Side-chain changes in a minibinder against SixA

The target was the phosphohistidine phosphatase SixA from Actinomycetota.

Target sequence: MQLYLVRHAEATPGDPDELRPLSDEGREQARELGERLRADGVAPDVVLTSPLLRARETGEALARATGARYEADARLAPGATVETVKEAVSGRGERVVVVGHQPDCGRIAATLGGGEEPRFPAAGMVVLQL

Starting binder sequence: NPNLDVVILTPREQEVIQKIIDANPELLAKVLKSFKENGLEPSPEFKRELEENPDLYFLWLVFGSAAKRAIERTGAKGFELRLKGRTIEVELIQ

Structure prediction before any mutation:
Amino acid sequence: MQLYLVRHAEATPGDPDELRPLSDEGREQARELGERLRADGVAPDVVLTSPLLRARETGEALARATGARYEADARLAPGATVETVKEAVSGRGERVVVVGHQPDCGRIAATLGGGEEPRFPAAGMVVLQL
Amino acid sequence: NPNLDVVILTPREQEVIQKIIDANPELLAKVLKSFKENGLEPSPEFKRELEENPDLYFLWLVFGSAAKRAIERTGAKGFELRLKGRTIEVELIQ
């Protein structure tokens, strides 16, 4: 199966941290990423997100662009690992988008890719094979 | 009230929380009960519930952040949490 590992788009500052929404730039980043997925013919079976608002909003934009549904998953919250991601995506289809956080995304990508930790800017994405 | 700390939610923040509560009214009560009974360290049973329910986990994080903030500022030994409208109230226990 293909894992589309996404770092949430840019969020505004705020308190409490869990409720920080996407900034205007973050909303544009998420929209542009979603359009790129759609243009490339990526039809995810599902978009899974961290439960934090900025990740949910990113995932909603990607789901809207691609026609997929989206769901939050507690295993994708900050502190996610290769193991928790594998558990979350198990049985969810052949193309799964996961919206998570740094530094988790970089660490997961390095472990699954067997190489250097990639740069993960806001709304950055790496495609990995599971 | 010198023993009360508050977090005032924006309208957007309230909307997000209210949507979750409206969909599953029991979740807020579970979160508040866990904090009352176990403080910042949930029981093993509740920790399993958090892992299985992302909306429960989200509420737990939000209210936990309010409590942690209040304790860090004051050094209080305990707390009680309430949601009143757009306000998360942290009643500090010395």

All structures and outcomes described here were computed, and none was confirmed by experiment.

1. The first mutant carried D55P, in helix 4 of the binder, where the aspartate had formed a salt bridge with target R56. Predicted affinity went down relative to the starting design, and the binder could not be placed on the target with confidence. Proline has no charge to offer an arginine and also restricts the backbone, so either effect may have contributed.

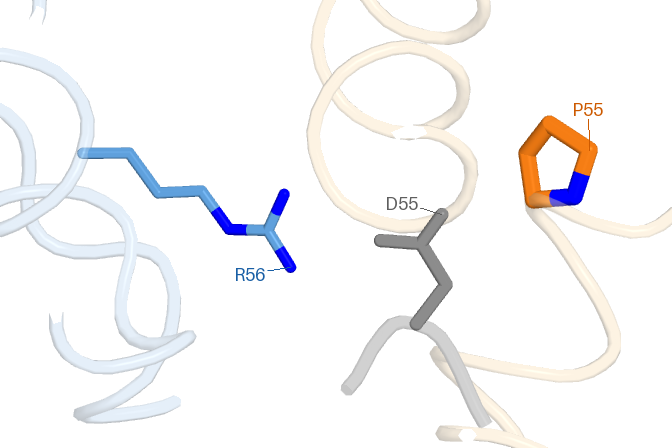
D55P near target R56, with the mutant laid onto the earlier pose, the old side chain in gray, the new one in orange and the target in blue. In every panel, a dashed line is a polar contact in that particular model; some don't hold up in repeat predictions, and the text doesn't count them.

2. R69W, further along helix 4, replaced an arginine that had paired with target D15. In this mutant the binder's modelled hold on the target was weaker. No reliable arrangement of the complex emerged, but a likely cost was the salt bridge, since a neutral indole ring cannot complement the charge of an aspartate.

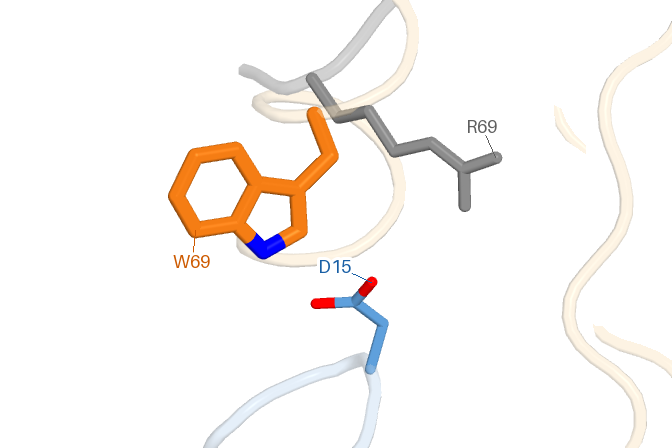
Binder mutation R69W beside target D15.

3. F58R changed a helix 4 phenylalanine that had rested against target loop residues E18, L19, P51 and L52. When it was introduced into the starting design, predicted binding declined, and the binder's position became uncertain. That patch is largely nonpolar and probably offered little compensation for stripping water from a charged side chain.

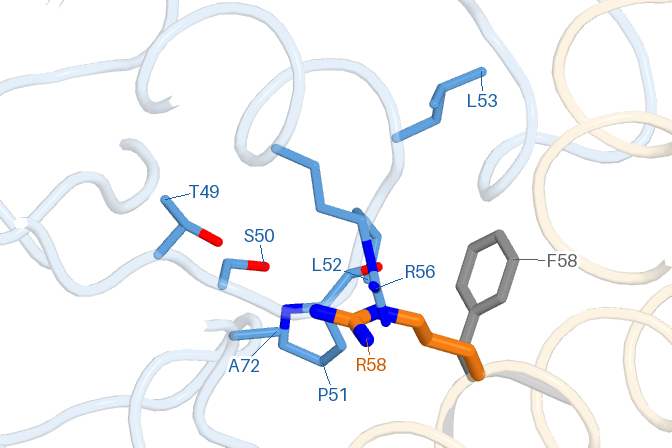
F58R laid onto the earlier pose, with target residues including P51, L52, L53 and R56.

4. L61Y put an aromatic ring where a helix 4 leucine had lain against target E18. Predicted affinity fell. The modelled complex was too uncertain to show what the tyrosine touched, though its broad, rigid ring may have fitted poorly beside the glutamate.

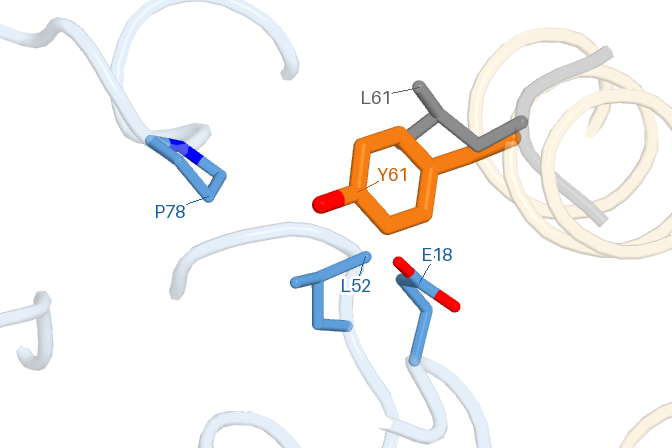
Binder mutation L61Y with target E18, L52 and P78.

5. P54W altered a proline early in helix 4 that had sat against target A72, D73 and A74. The mutant's computed hold on the target was weaker, and it had no dependable binding orientation. Proline is compact, and the largest side chain of all plausibly needed more room than this stretch of the target allowed.

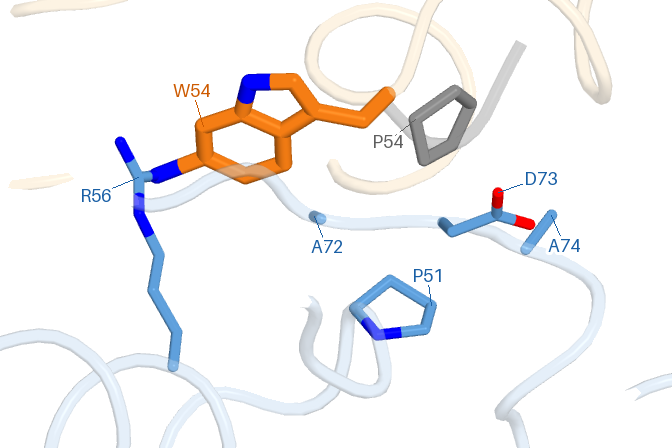
Binder mutation P54W among target P51, R56, A72, D73 and A74.

6. I17K, in binder helix 1, exchanged an isoleucine that had touched target L19 for a lysine. With this mutation, predicted binding held about steady, and the starting design remained the best so far. The lysine made no lasting contact with the target. Binder F58 left target E18, P51 and L52 for R56, the backbone of binder P54 hydrogen-bonded to that same arginine, and binder R12 settled against target E57. These new contacts may have offset the lost ones.

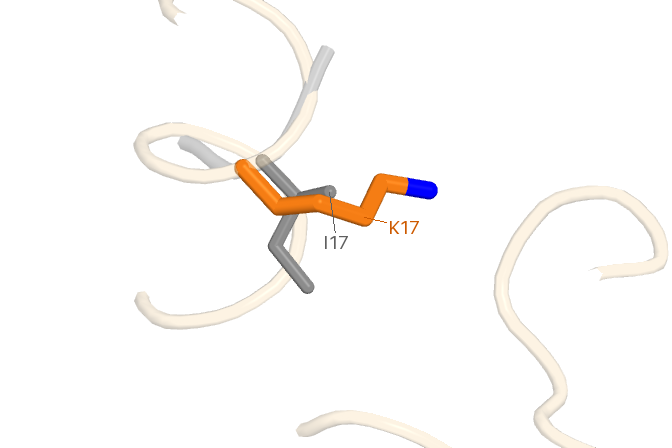
Binder mutation I17K, with the old binder laid onto the new pose and no target residue close enough to draw.

7. P54E placed an acidic side chain where the binder's proline had met target A72, D73 and A74. Predicted affinity went down, with no trustworthy placement of the binder. Glutamate reaches further than proline and could have brought a like charge near target D73, so both crowding and repulsion were plausible.

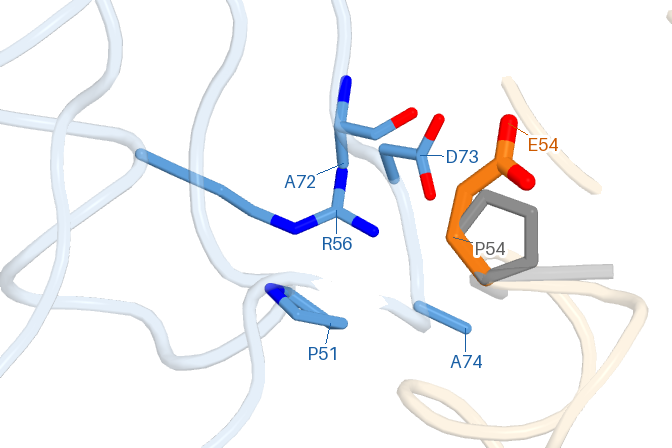
Binder mutation P54E with target P51, R56, A72, D73 and A74.

8. P54M offered the same target stretch, A72 to A74, a flexible and uncharged side chain in place of proline. The binder's hold was predicted to be weaker, and its orientation was again unresolved. Charge could not explain this result. Tryptophan, glutamate and methionine all extend beyond proline, which suggested either a shortage of space or a need for the proline ring itself.

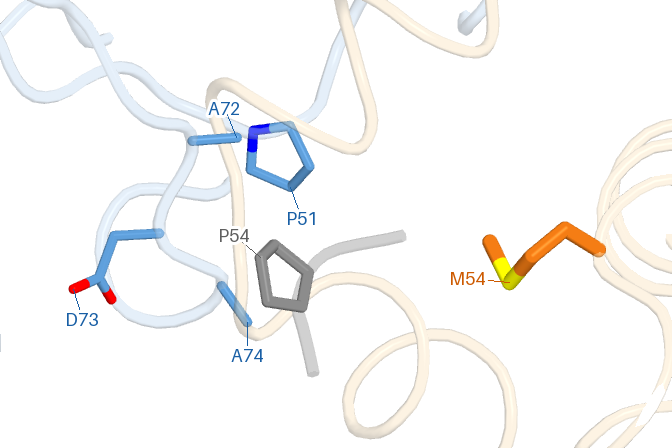
P54M laid onto the earlier pose, near target P51, A72, D73 and A74.

9. P54A swapped that ring, with its contacts to target A72, D73 and A74, for a methyl group. When it was introduced, predicted binding improved greatly, and this mutant became the best design so far. The alanine still touched target A72 and D73, so added contacts did not explain the gain. The ring was evidently dispensable, and a very small side chain may have let the helix seat more comfortably.

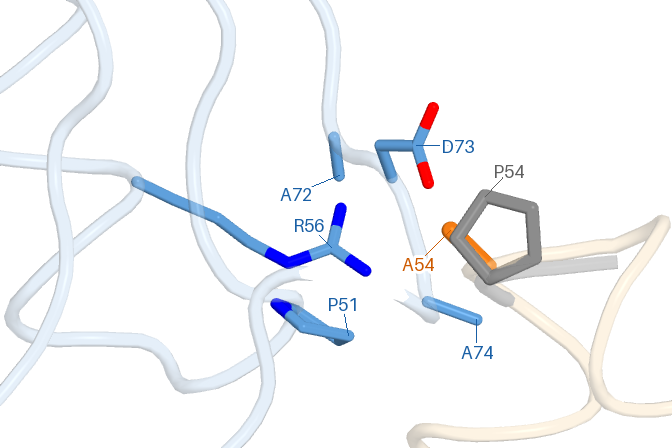
Binder mutation P54A facing target P51, R56, A72, D73 and A74.

10. L61R was made in the design carrying P54A, at the leucine that had leaned on target E18. Predicted affinity rose sharply, and the mutation was kept. The arginine preserved the contact with target E18 and added a salt bridge to it. Its flexible hydrocarbon stem could stand in for leucine while its tip supplied an opposite charge, a combination that tyrosine had lacked and the likely source of the gain.

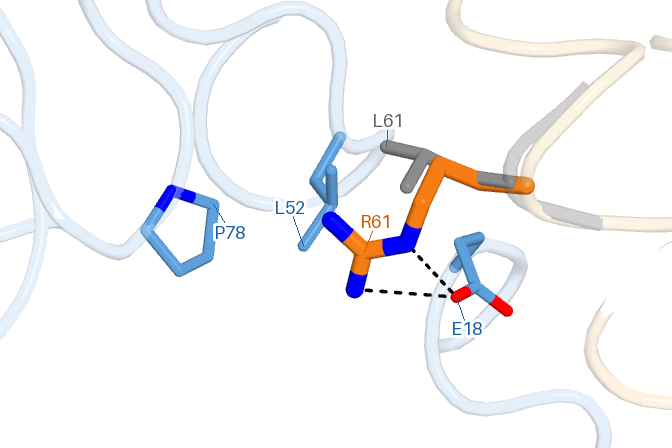
Binder mutation L61R with target E18, L52 and P78.

11. P11D+E13Q changed two helix 1 residues of the P54A+L61R design. The proline had made no persistent contact with the target, while the glutamate had lain against target L19. The modelled hold was essentially unchanged, and the pair was not carried forward. Binder D11 likewise found no steady partner, whereas Q13 stayed against target L19 and hydrogen-bonded to its backbone. The bond may have been worth little, since such bonds replace ones made to water, or the two mutations may have cancelled out.

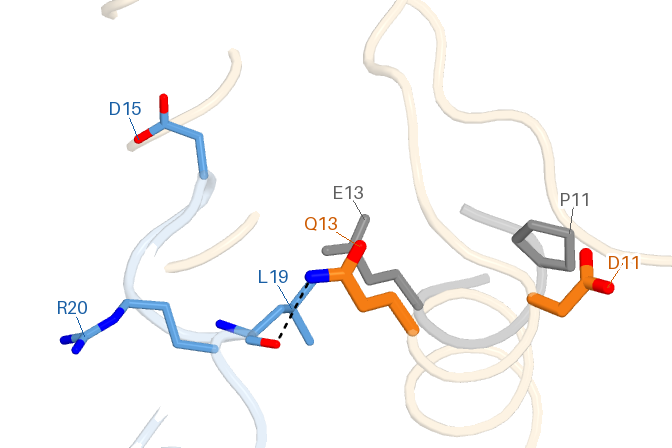
Binder mutations P11D+E13Q with target D15, L19 and R20.

12. A54M lengthened the alanine that, in the best design so far, nestled against target P51, A72 and D73. When it was introduced, predicted binding declined steeply, and the complex could no longer be modelled with confidence. Methionine had now fared worse than both proline and alanine, strengthening the inference that space here was tight.

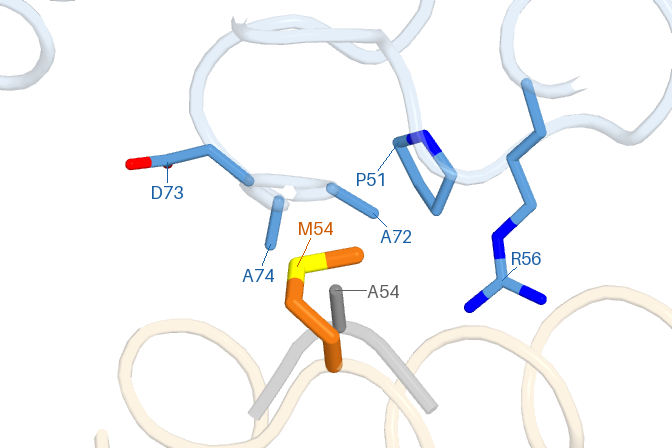
Binder mutation A54M among target P51, R56, A72, D73 and A74.

13. L9Y+A54Y introduced two tyrosines. Binder L9, in a loop, had only grazed target P16 and L19, and binder A54 had contacted target P51, A72 and D73. Predicted affinity dropped a long way. The binder sat differently on the target, with its Y9 against target L19 and its Y54 against target P51, L52 and A77. Bulk at position 54 probably displaced it, in line with the other large residues tried there, although the effect of L9Y could not be separated.

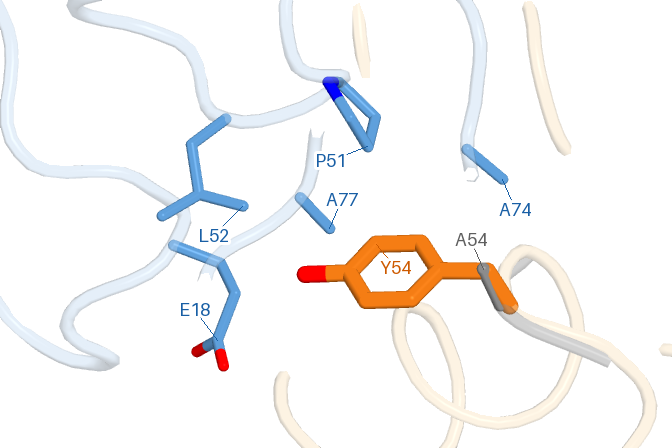
A54Y with target E18, P51, L52, A74 and A77, with the old binder laid onto the new pose.

14. I17Q put a polar amide in place of the helix 1 isoleucine that had touched target L19. The binder's computed hold was much weaker, leaving P54A+L61R as the best design so far. The glutamine only brushed target L19. Lost nonpolar contact seemed at most a partial explanation, because lysine had been tolerated here. That earlier mutant, however, came from a different parent and had rearranged its other contacts, which may have hidden the cost.

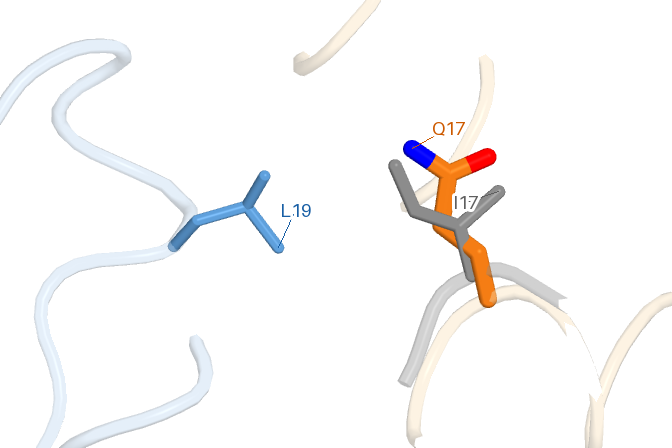
Binder mutation I17Q beside target L19.

15. F58L trimmed the helix 4 ring that had spanned target E18, L19, P51 and L52. When it was introduced into the best design so far, predicted binding improved, and it joined P54A and L61R. The leucine touched just E18 and L19 on the target, while the backbone of binder A54 gained a hydrogen bond to target R56. Unlike arginine, leucine kept the position nonpolar, and its smaller size perhaps allowed the helix to settle better.

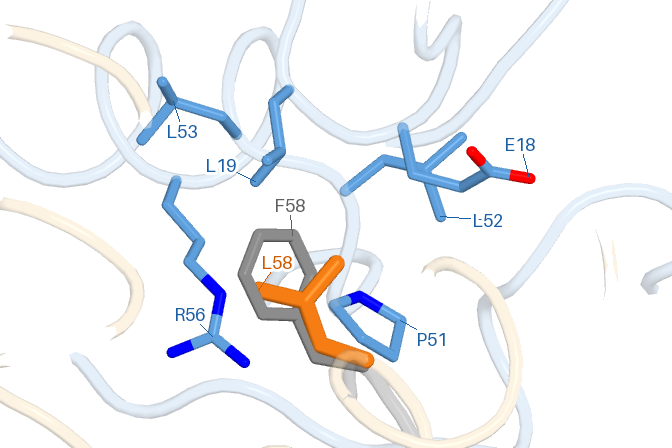
Binder mutation F58L with target E18, L19, P51, L52, L53 and R56.

16. E13Q+Y57T combined mutations in helices 1 and 4. The glutamate had contacted target L19, and the tyrosine had covered target P51, A74 and A77. Predicted affinity went up, and both were kept. Binder Q13 remained against target L19 and hydrogen-bonded to the backbones of target D15 and L19, while binder T57 touched only target P51. Elsewhere, binder L58 reached target P51, binder V62 met target E18, and binder R61 traded its salt bridge with target E18 for a hydrogen bond to the backbone of target P78. The shorter threonine may have permitted a small shift that suited the glutamine, but neither mutation was tested alone, so the credit belonged to the pair.

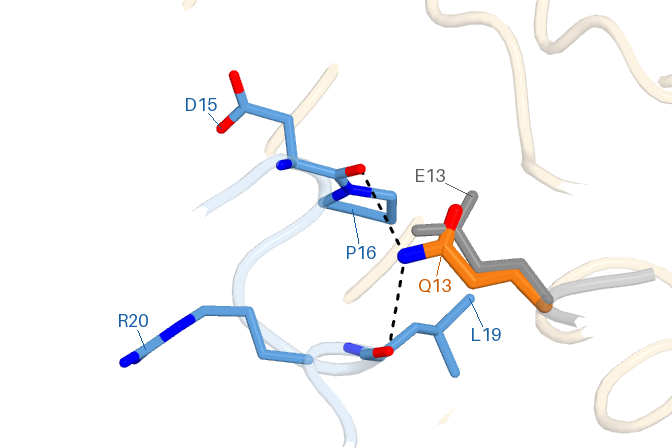
Binder mutation E13Q with target D15, P16, L19 and R20.

The best design overall was E13Q+P54A+Y57T+F58L+L61R. Its predicted binding was far better than that of the starting design, and its interface was modelled with confidence.

Final binder sequence: NPNLDVVILTPRQQEVIQKIIDANPELLAKVLKSFKENGLEPSPEFKRELEENADLTLLWRVFGSAAKRAIERTGAKGFELRLKGRTIEVELIQ

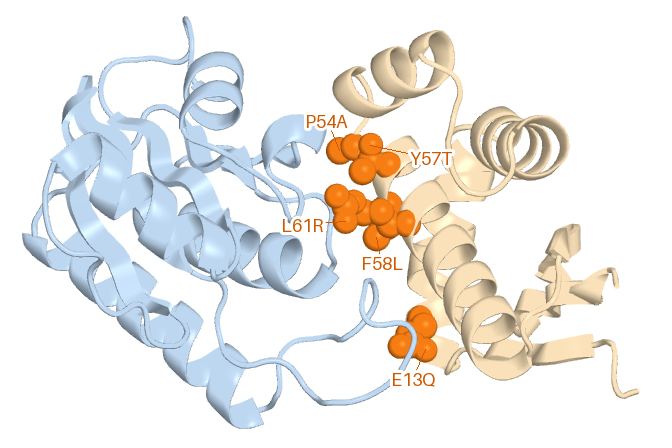
The whole final complex, with the target in pale blue, the binder in pale orange and the side chains that differ from the start as orange spheres.

The predictions favored a binder that gathered nonpolar side chains around target L19, using I17 from helix 1 and L58 and V62 from helix 4, with binder V16 against target L53. At binder position 58, leucine was preferred to phenylalanine, and arginine was disfavored. Position 54, facing target P51, A72 and D73, did best with the very small alanine. Glutamine at binder position 13, bonding to the target's loop backbone, was favored in combination with threonine at 57.

Around these contacts, the favored design matched the target's charges, pairing binder R12, D55 and R69 with target E57, R56 and D15, respectively. Arginine suited binder position 61, where it could reach either target E18 or the backbone of target P78. The changes to avoid, as far as the predictions went, were long or bulky residues at binder position 54, tyrosine at 61, glutamine at 17, and replacements that gave up the salt bridges at 55 and 69.